Q: The target is bacterial inosine-5'-monophosphate dehydrogenase, with this sequence: MKQRVPVSQIMSKELITLNPKQSLYEAEKLFKKNNIRHIPVVENLKLLGMLSYSDLLKISYADVDDSDEAEDTSVSTVMYDMFSIPQIMTKAPLTVNTETTIKEVVEILAQQSFHSIPVVDHDEIKGIVTTTDILNYLLEQY

The starting nanobody, numbered sequentially along its chain, is: DVQLQASGGGSVQAGGSLRLSCVASQNISDFFFMGWYRQVPGSQRERVALILNDAPAYAGSVEGRFTISRDNAKNSIYLQMNNLKPEDSAVYYCRAYVSGPYWGQGTQVTVSS

Structure prediction before any mutation:
């Protein structure tokens, strides 16, 4: 018999987040420093969106100066100066709440290509649940 | 994969206006970005304007004079070019990024002094 275990019991509560006024340079540093692929964009505990590292990488293709010479430093700097986090982030990411069960989260992840889901109540971010969190929970059951 | 058809180029006197259009072969709501680039013979292609998640961005040399817009229902982007200068003469290319970059054919813009 499966228990209705809420996602809040396994989610990551100490989040790496971005403020919408931070630069794309700061965002890239957080992605690289923490070896993560998605960061919630948060202001006053409110989830505004999700920024992905792949979105930053794709921006480099907008700069035609991606020749060998432009490969150095100028390409990323130019593009990062042209856009803000709110302009490139996903503004309506799929979320769950703190009472959503682990089973329900697994069903969402199984149907979608997602690896993490923000956990929010009343538009305030409470945590993030990842496939790693779910795998660790399953390991604890053996 | 994605085909982009640019049109609307032509000859115009300095101070005039032109509107470029780019039609994509598939639904542009799936595109990460689209934009306009230009090239003068013997020079590298340069970025003119981009639109990403409905946010426009412009090269400094065209800001305030050019406007990029998107119409998802027509699978199109546009470049409204006002107060044109001879320095704006170039072949203009439409570009899109989906899972990779795609280029349209160029359309010639010639601005006479």
């Amino acid at each position: 018999m499966k228990q209705r275990v809420p996602v809040s019991q396994i989610m990551s509560k100490e989040l790496i987040t971005l403020n919408p006024k931070q630069s794309l340079y700061e965002a890239e540093k957080l992605f690289k420093k923490n070896n993560i692929r998605h960061i919630p964009v948060v202001e006053n505990l409110k989830l505004l969106g999700m920024l992905s590292y792949s979105d930053l990488l794709k921006i480099s293709y907008a700069d035609v100066d991606d020749s060998d010479e432009a490969e150095d430093t100028s390409v990323s700097t130019v593009m990062y100066d042209m856009f803000s986090i709110p302009q490139i982030m996903t503004k309506a990411p799929l979320t769950v709440n703190t009472e959503t069960t682990i089973k329900e989260v697994v069903e969402i992840l199984a149907q979608q290509s997602f690896h993490s889901i923000p956990v929010v109540d009343h538009d305030e971010i409470k945590g993030i649940v990842t496939t790693t969190d779910i795998l660790n929970y399953l390991l604890e059951q053996y | 994969d994605v085909q982009l058809q640019a049109s609307g180029g032509g000859s115009v006197q300095a101070g005039g206006s032109l509107r470029l259009s780019c039609v994509a072969s598939q639904n542009i709501s799936d595109f990460f970005f689209m934009g306009w680039y230009r090239q003068v013979p013997g020079s590298q292609r340069e970025r003119v304007a981009l639109i990403l998640n409905d946010a426009p961005a412009y090269a400094g040399s065209v800001e305030g004079r050019f406007t990029i817009s998107r119409d998802n229902a027509k699978n199109s982007i546009y470049l409204q070019m006002n107060n044109l200068k001879p320095e704006d003469s170039a072949v203009y290319y439409c570009r899109a990024y989906v899972s990779g970059p795609y280029w349209g054919q160029g359309t010639q813009v010639t601005v006479s002094s």

A: The structures and binding changes here are all computed predictions, not measurements.

Q: Judge the binder mutant with Phe33Lys in CDR1 and Arg95Tyr in CDR3: does binding drop?

A: Yes, it is predicted to drop. In the parent sequence, Phe33 packs against target Ala62 and Arg95 hydrogen-bonds to the backbone of target Tyr61. The mutant cannot be placed reliably, and neither mutation can be blamed alone.

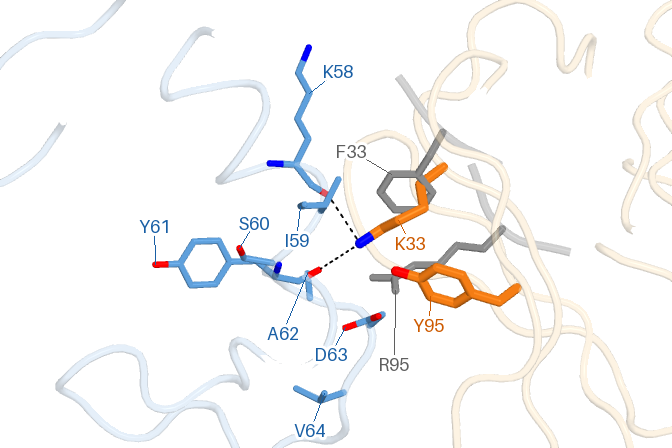
Phe33Lys and Arg95Tyr near target Tyr61 and Ala62, with old side chains gray, new ones orange and target residues blue. The close-ups each come from a single predicted structure, whose polar contacts are dashed; the discussion ignores those that don't recur across predictions.

Q: Is the CDR2 mutant Leu50Gly a poorer binder than the parent sequence?

A: Yes, it is predicted to be poorer. Leu50 touches target Ala62 and Phe83. Glycine gives no dependable pose, probably because it has no side chain to fill that nonpolar space.

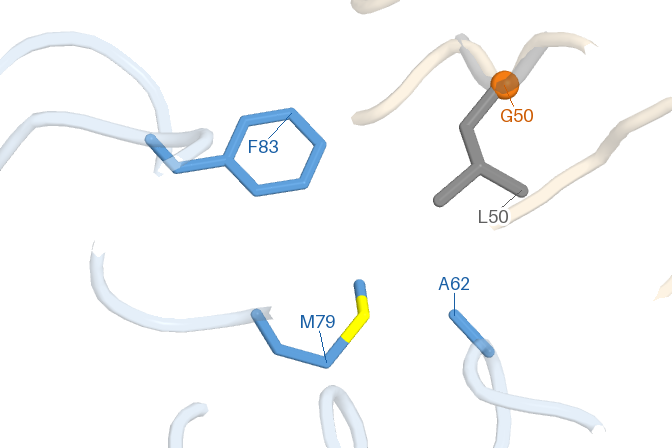
Leu50Gly laid onto the parent's pose, with target Ala62, Met79 and Phe83.

Q: After Ala55Ile in CDR2 and Pro101Phe in CDR3, does binding go down?

A: No, predicted binding stays about level, and neither mutation is kept. Ile55 retains alanine's contact with target Gln87 and adds Phe83, while Phe101 reaches target Tyr61 where proline has no steady contact. Other shifts may offset these gains, including binder Leu50 losing target Ala62.

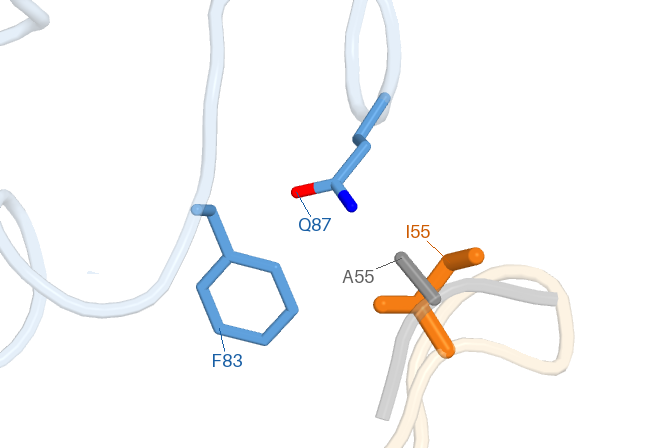
Ala55Ile with target Phe83 and Gln87.

Q: Judge Phe32Asn with Phe33Leu, both in CDR1: does binding drop?

A: Yes, modelled binding drops. Phe32 lies against target Asp55, Lys58 and Ile59, and Phe33 against Ala62. The mutant's placement is uncertain; its smaller side chains may cover this helical surface less well than two rings.

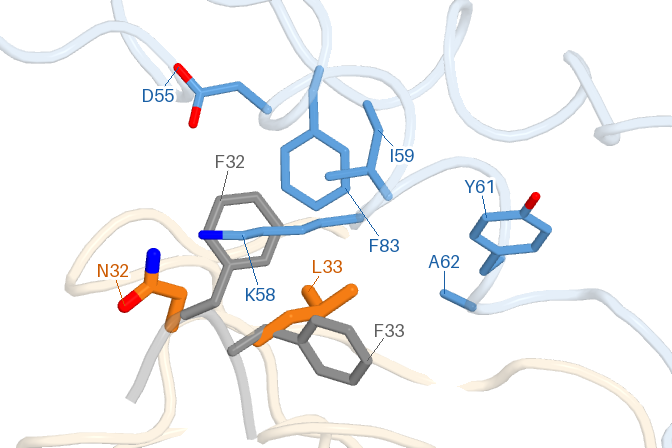
Phe32Asn and Phe33Leu with target Asp55, Lys58, Ile59 and Ala62.

Q: Is the mutant with Phe32Tyr and Phe33Ala a poorer binder than the parent sequence?

A: Yes, it is expected to be poorer, and no convincing complex emerges. Tyrosine adds a hydroxyl to the ring that meets target Ile59, while alanine removes the ring on target Ala62. Either could be responsible.

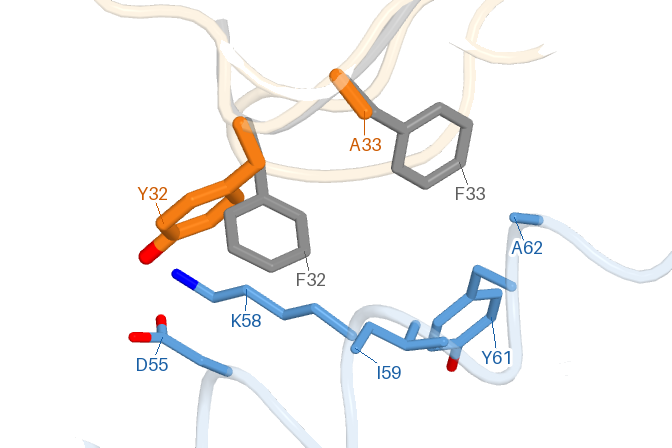
Phe32Tyr and Phe33Ala laid onto the parent's pose, with target Lys58, Ile59 and Ala62.

Q: After Leu52Gly in CDR2, does binding go down?

A: Yes, the prediction has it going down. Leu52 rests on target Phe83 and Ile88. Glycine presumably leaves that hydrophobic patch uncovered, though the mutant has no reliable pose to confirm it.

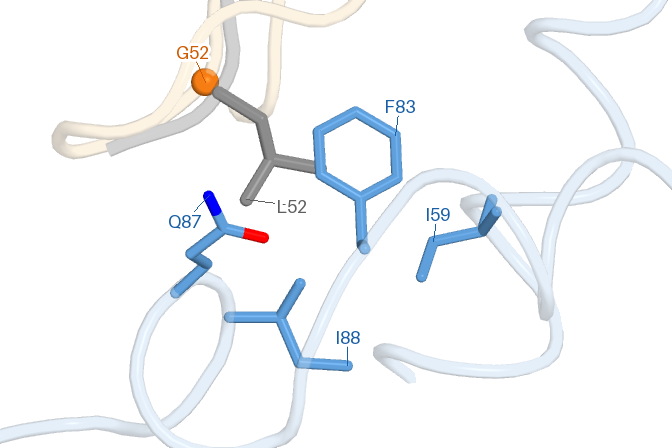
Leu52Gly laid onto the parent's pose, with target Ile59, Phe83 and Ile88.

Q: Judge Leu52Val: does binding drop?

A: No, predicted binding climbs, and this mutant becomes the parent sequence. Valine keeps leucine's contacts with target Phe83 and Ile88 and adds Ile59. Taken with the glycine result, this suggests the patch needs a nonpolar side chain and suits a compact one branched near the backbone.

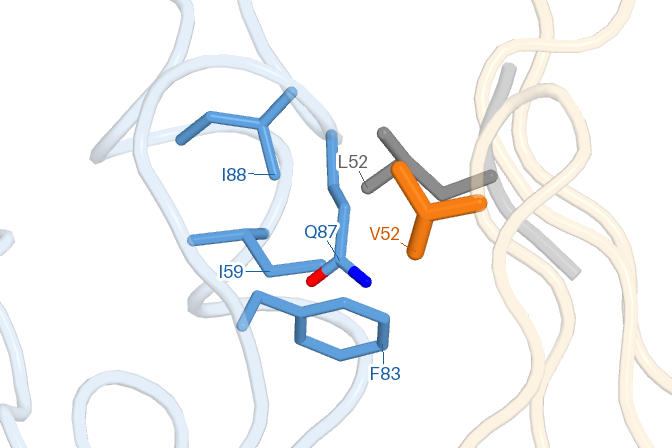
Leu52Val with target Ile59, Phe83 and Ile88.

Q: Is the mutant with Phe32Leu and Val52Thr a poorer binder than the parent sequence?

A: Yes, it is predicted to be far poorer, with no trustworthy placement. Leucine removes the ring lying on target Lys58 and Ile59. Threonine has valine's shape but would bring a hydroxyl to target Ile59, Phe83 and Ile88. Both changes are plausibly costly, but their effects cannot be separated.

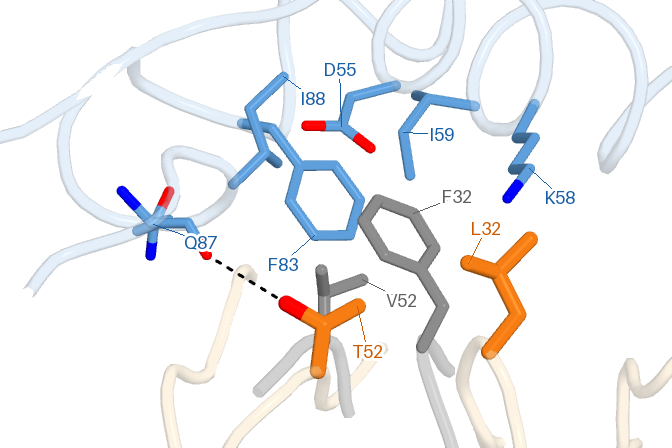
Phe32Leu and Val52Thr with target Lys58, Ile59, Phe83 and Ile88.

Q: After Asn53Arg in CDR2, does binding go down?

A: No, computed binding goes up, and Arg53 joins the parent sequence. Asparagine hydrogen-bonds to the backbone of target Gln87. Arginine instead forms a salt bridge with target Asp55, packs against Ile88 and Met89, and hydrogen-bonds to their backbones and to Thr90. Its length and charged tip seem to let it link the target's helix and loop.

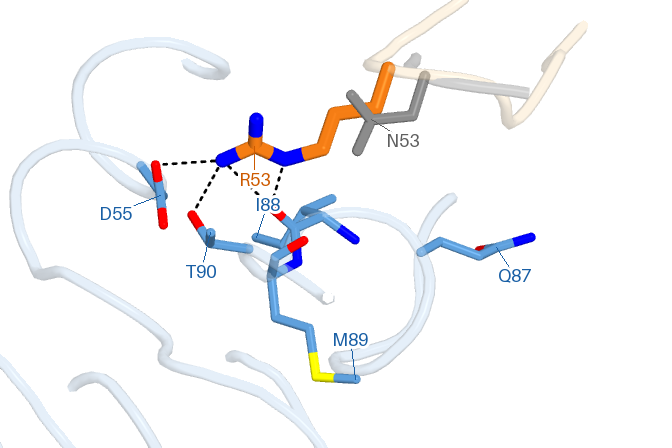
Asn53Arg with target Asp55, Gln87, Ile88, Met89 and Thr90.

Q: Judge Tyr97Arg in CDR3: does binding drop?

A: Yes, predicted binding drops sharply. Tyr97 packs against target Lys58 and Tyr61. Arginine touches target Tyr61 and Ala62 and bonds to the Tyr61 backbone, but leaves Lys58, and binder Tyr37 loses its hydrogen bond to target Ala62. A ring probably suits the space beside that lysine better than another positive charge.

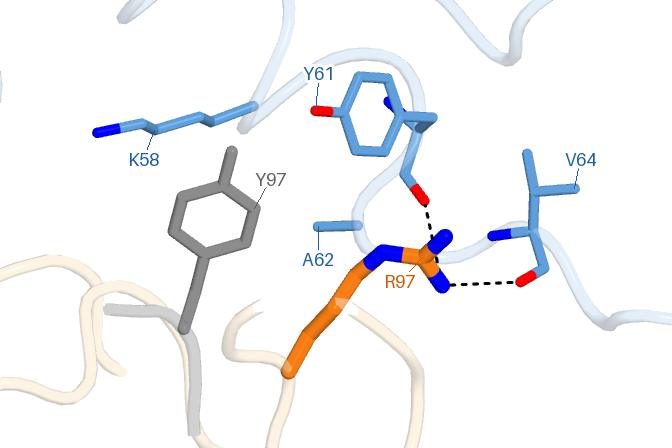
Tyr97Arg with target Lys58, Tyr61 and Ala62.

Q: Is the mutant with Ala55Glu and Pro101Leu a poorer binder than the parent sequence?

A: Yes, it is modelled as poorer. Glu55 keeps target Gln87 and gains a salt bridge with Lys91, but loses the Phe83 contact that alanine now makes. Leu101 touches target Tyr61, as proline now does, and binder Arg95 loses target Val64. These mixed changes do not clearly explain the decline.

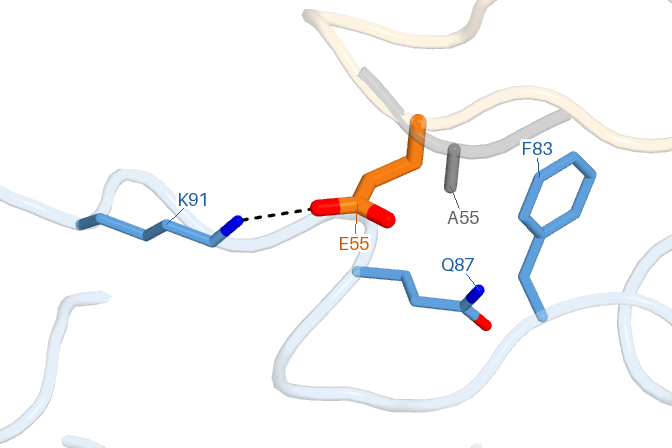
Ala55Glu with target Phe83, Gln87 and Lys91.

Q: After Phe33Ile and Arg95Lys, does binding go down?

A: Yes, it is expected to go down. Binder position 33 shifts from target Tyr61 and Ala62 to Lys58 and Ile59. Lys95 bonds to the backbone of target Ala62 instead of Tyr61 and lacks arginine's contact with Val64. Together they may loosen the hold around target Tyr61, despite preserving hydrophobicity and charge.

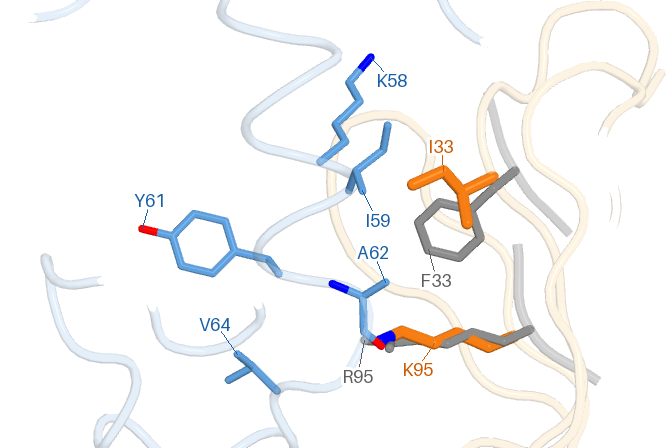
Phe33Ile and Arg95Lys with target Lys58, Ile59, Tyr61 and Ala62.

Q: Judge Ala57Trp in CDR2 with Val98Ala in CDR3: does binding drop?

A: No, it is predicted to climb, and both mutations enter the parent sequence. Ala57 touches target Phe83, whereas tryptophan's broad ring also covers Met82, though some neighboring contacts are lost. Binder position 98 has no steady contact before or after, so tryptophan is the likelier cause, but no mutant isolates it.

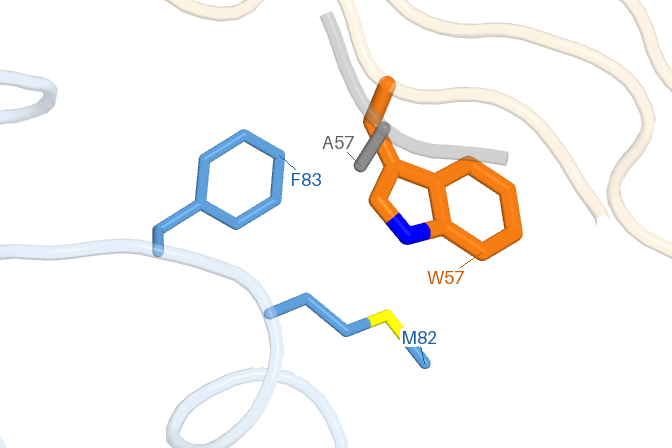
Ala57Trp with target Met82 and Phe83.

Q: Is the Arg95Pro mutant a poorer binder than the parent sequence?

A: Yes, it is computed to be poorer. Arg95 hydrogen-bonds to the backbone of target Tyr61, while proline makes no lasting contact. Proline cannot donate that bond and may also distort the base of CDR3.

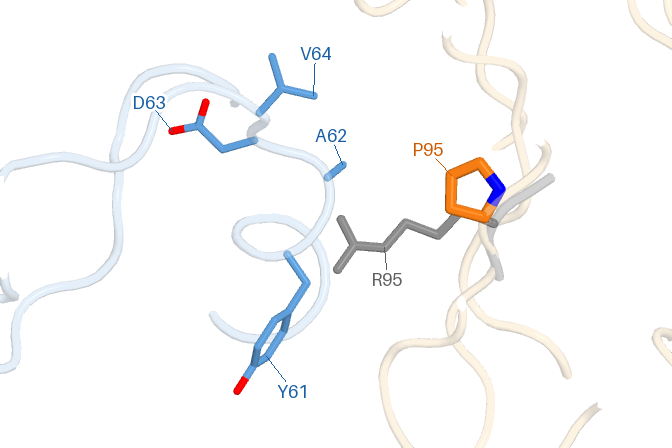
Arg95Pro with target Tyr61, Ala62, Asp63 and Val64.

Q: After Arg53Val and Ala55Met, does binding go down?

A: Yes, predicted binding falls steeply, and the pose becomes uncertain. Valine cannot reproduce arginine's salt bridge to target Asp55 or its hydrogen bonds to Ile88, Met89 and Thr90. That is a likely cause, although the bulkier methionine beside target Gln87 may contribute.

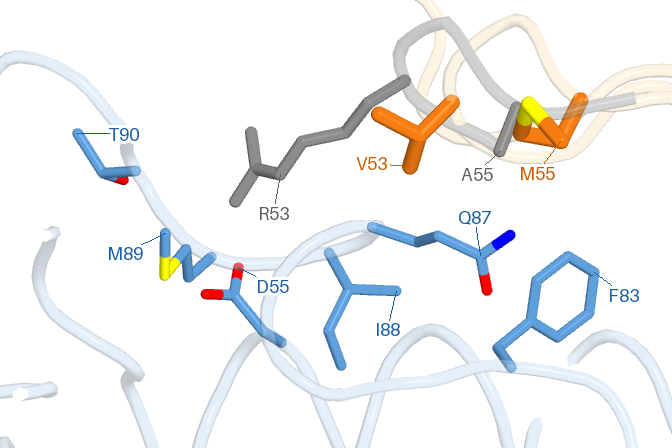
Arg53Val and Ala55Met with target Asp55, Gln87, Ile88, Met89 and Thr90.

Q: Which design comes out best overall?

A: The one carrying Leu52Val, Asn53Arg, Ala57Trp and Val98Ala. It is predicted to bind far better than the starting nanobody, with moderate confidence in its interface. Its sequence is: DVQLQASGGGSVQAGGSLRLSCVASQNISDFFFMGWYRQVPGSQRERVALIVRDAPWYAGSVEGRFTISRDNAKNSIYLQMNNLKPEDSAVYYCRAYASGPYWGQGTQVTVSS

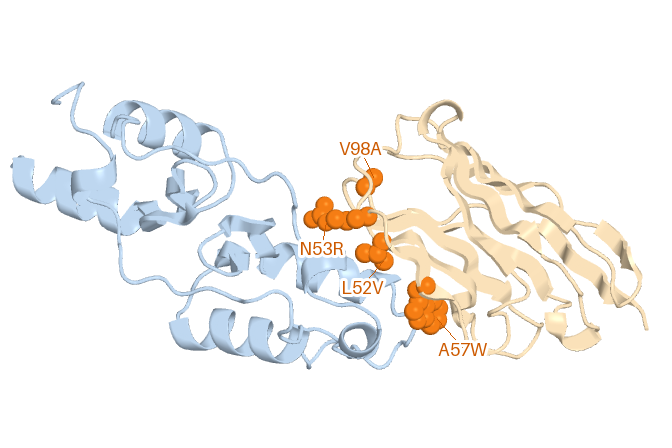
The final complex, with the target pale blue, the binder pale orange and side chains that differ from the start as orange spheres.

Q: What does this target want from a binder?

A: In CDR2, the predictions favor a compact nonpolar residue at 52 against target Ile59 and Phe83, and arginine at 53 to reach target Asp55 and the stretch from Ile88 to Thr90. They also favor tryptophan at 57 over target Met82 and Phe83, at least when paired with binder Ala98.

Elsewhere, they favor keeping the binder's aromatic Phe32, Phe33 and Tyr97 along the target helix from Asp55 to Ala62, though the evidence for the phenylalanines comes only from paired mutations. Binder Arg95 supplies a hydrogen bond to that helix's backbone. Framework Tyr37 bonds to target Ala62 and framework Arg47 pairs with target Asp63, but neither is varied.

The predictions argue against glycine at binder position 50 or 52, proline at 95, arginine at 97, and combinations that remove Arg53 or a CDR1 ring.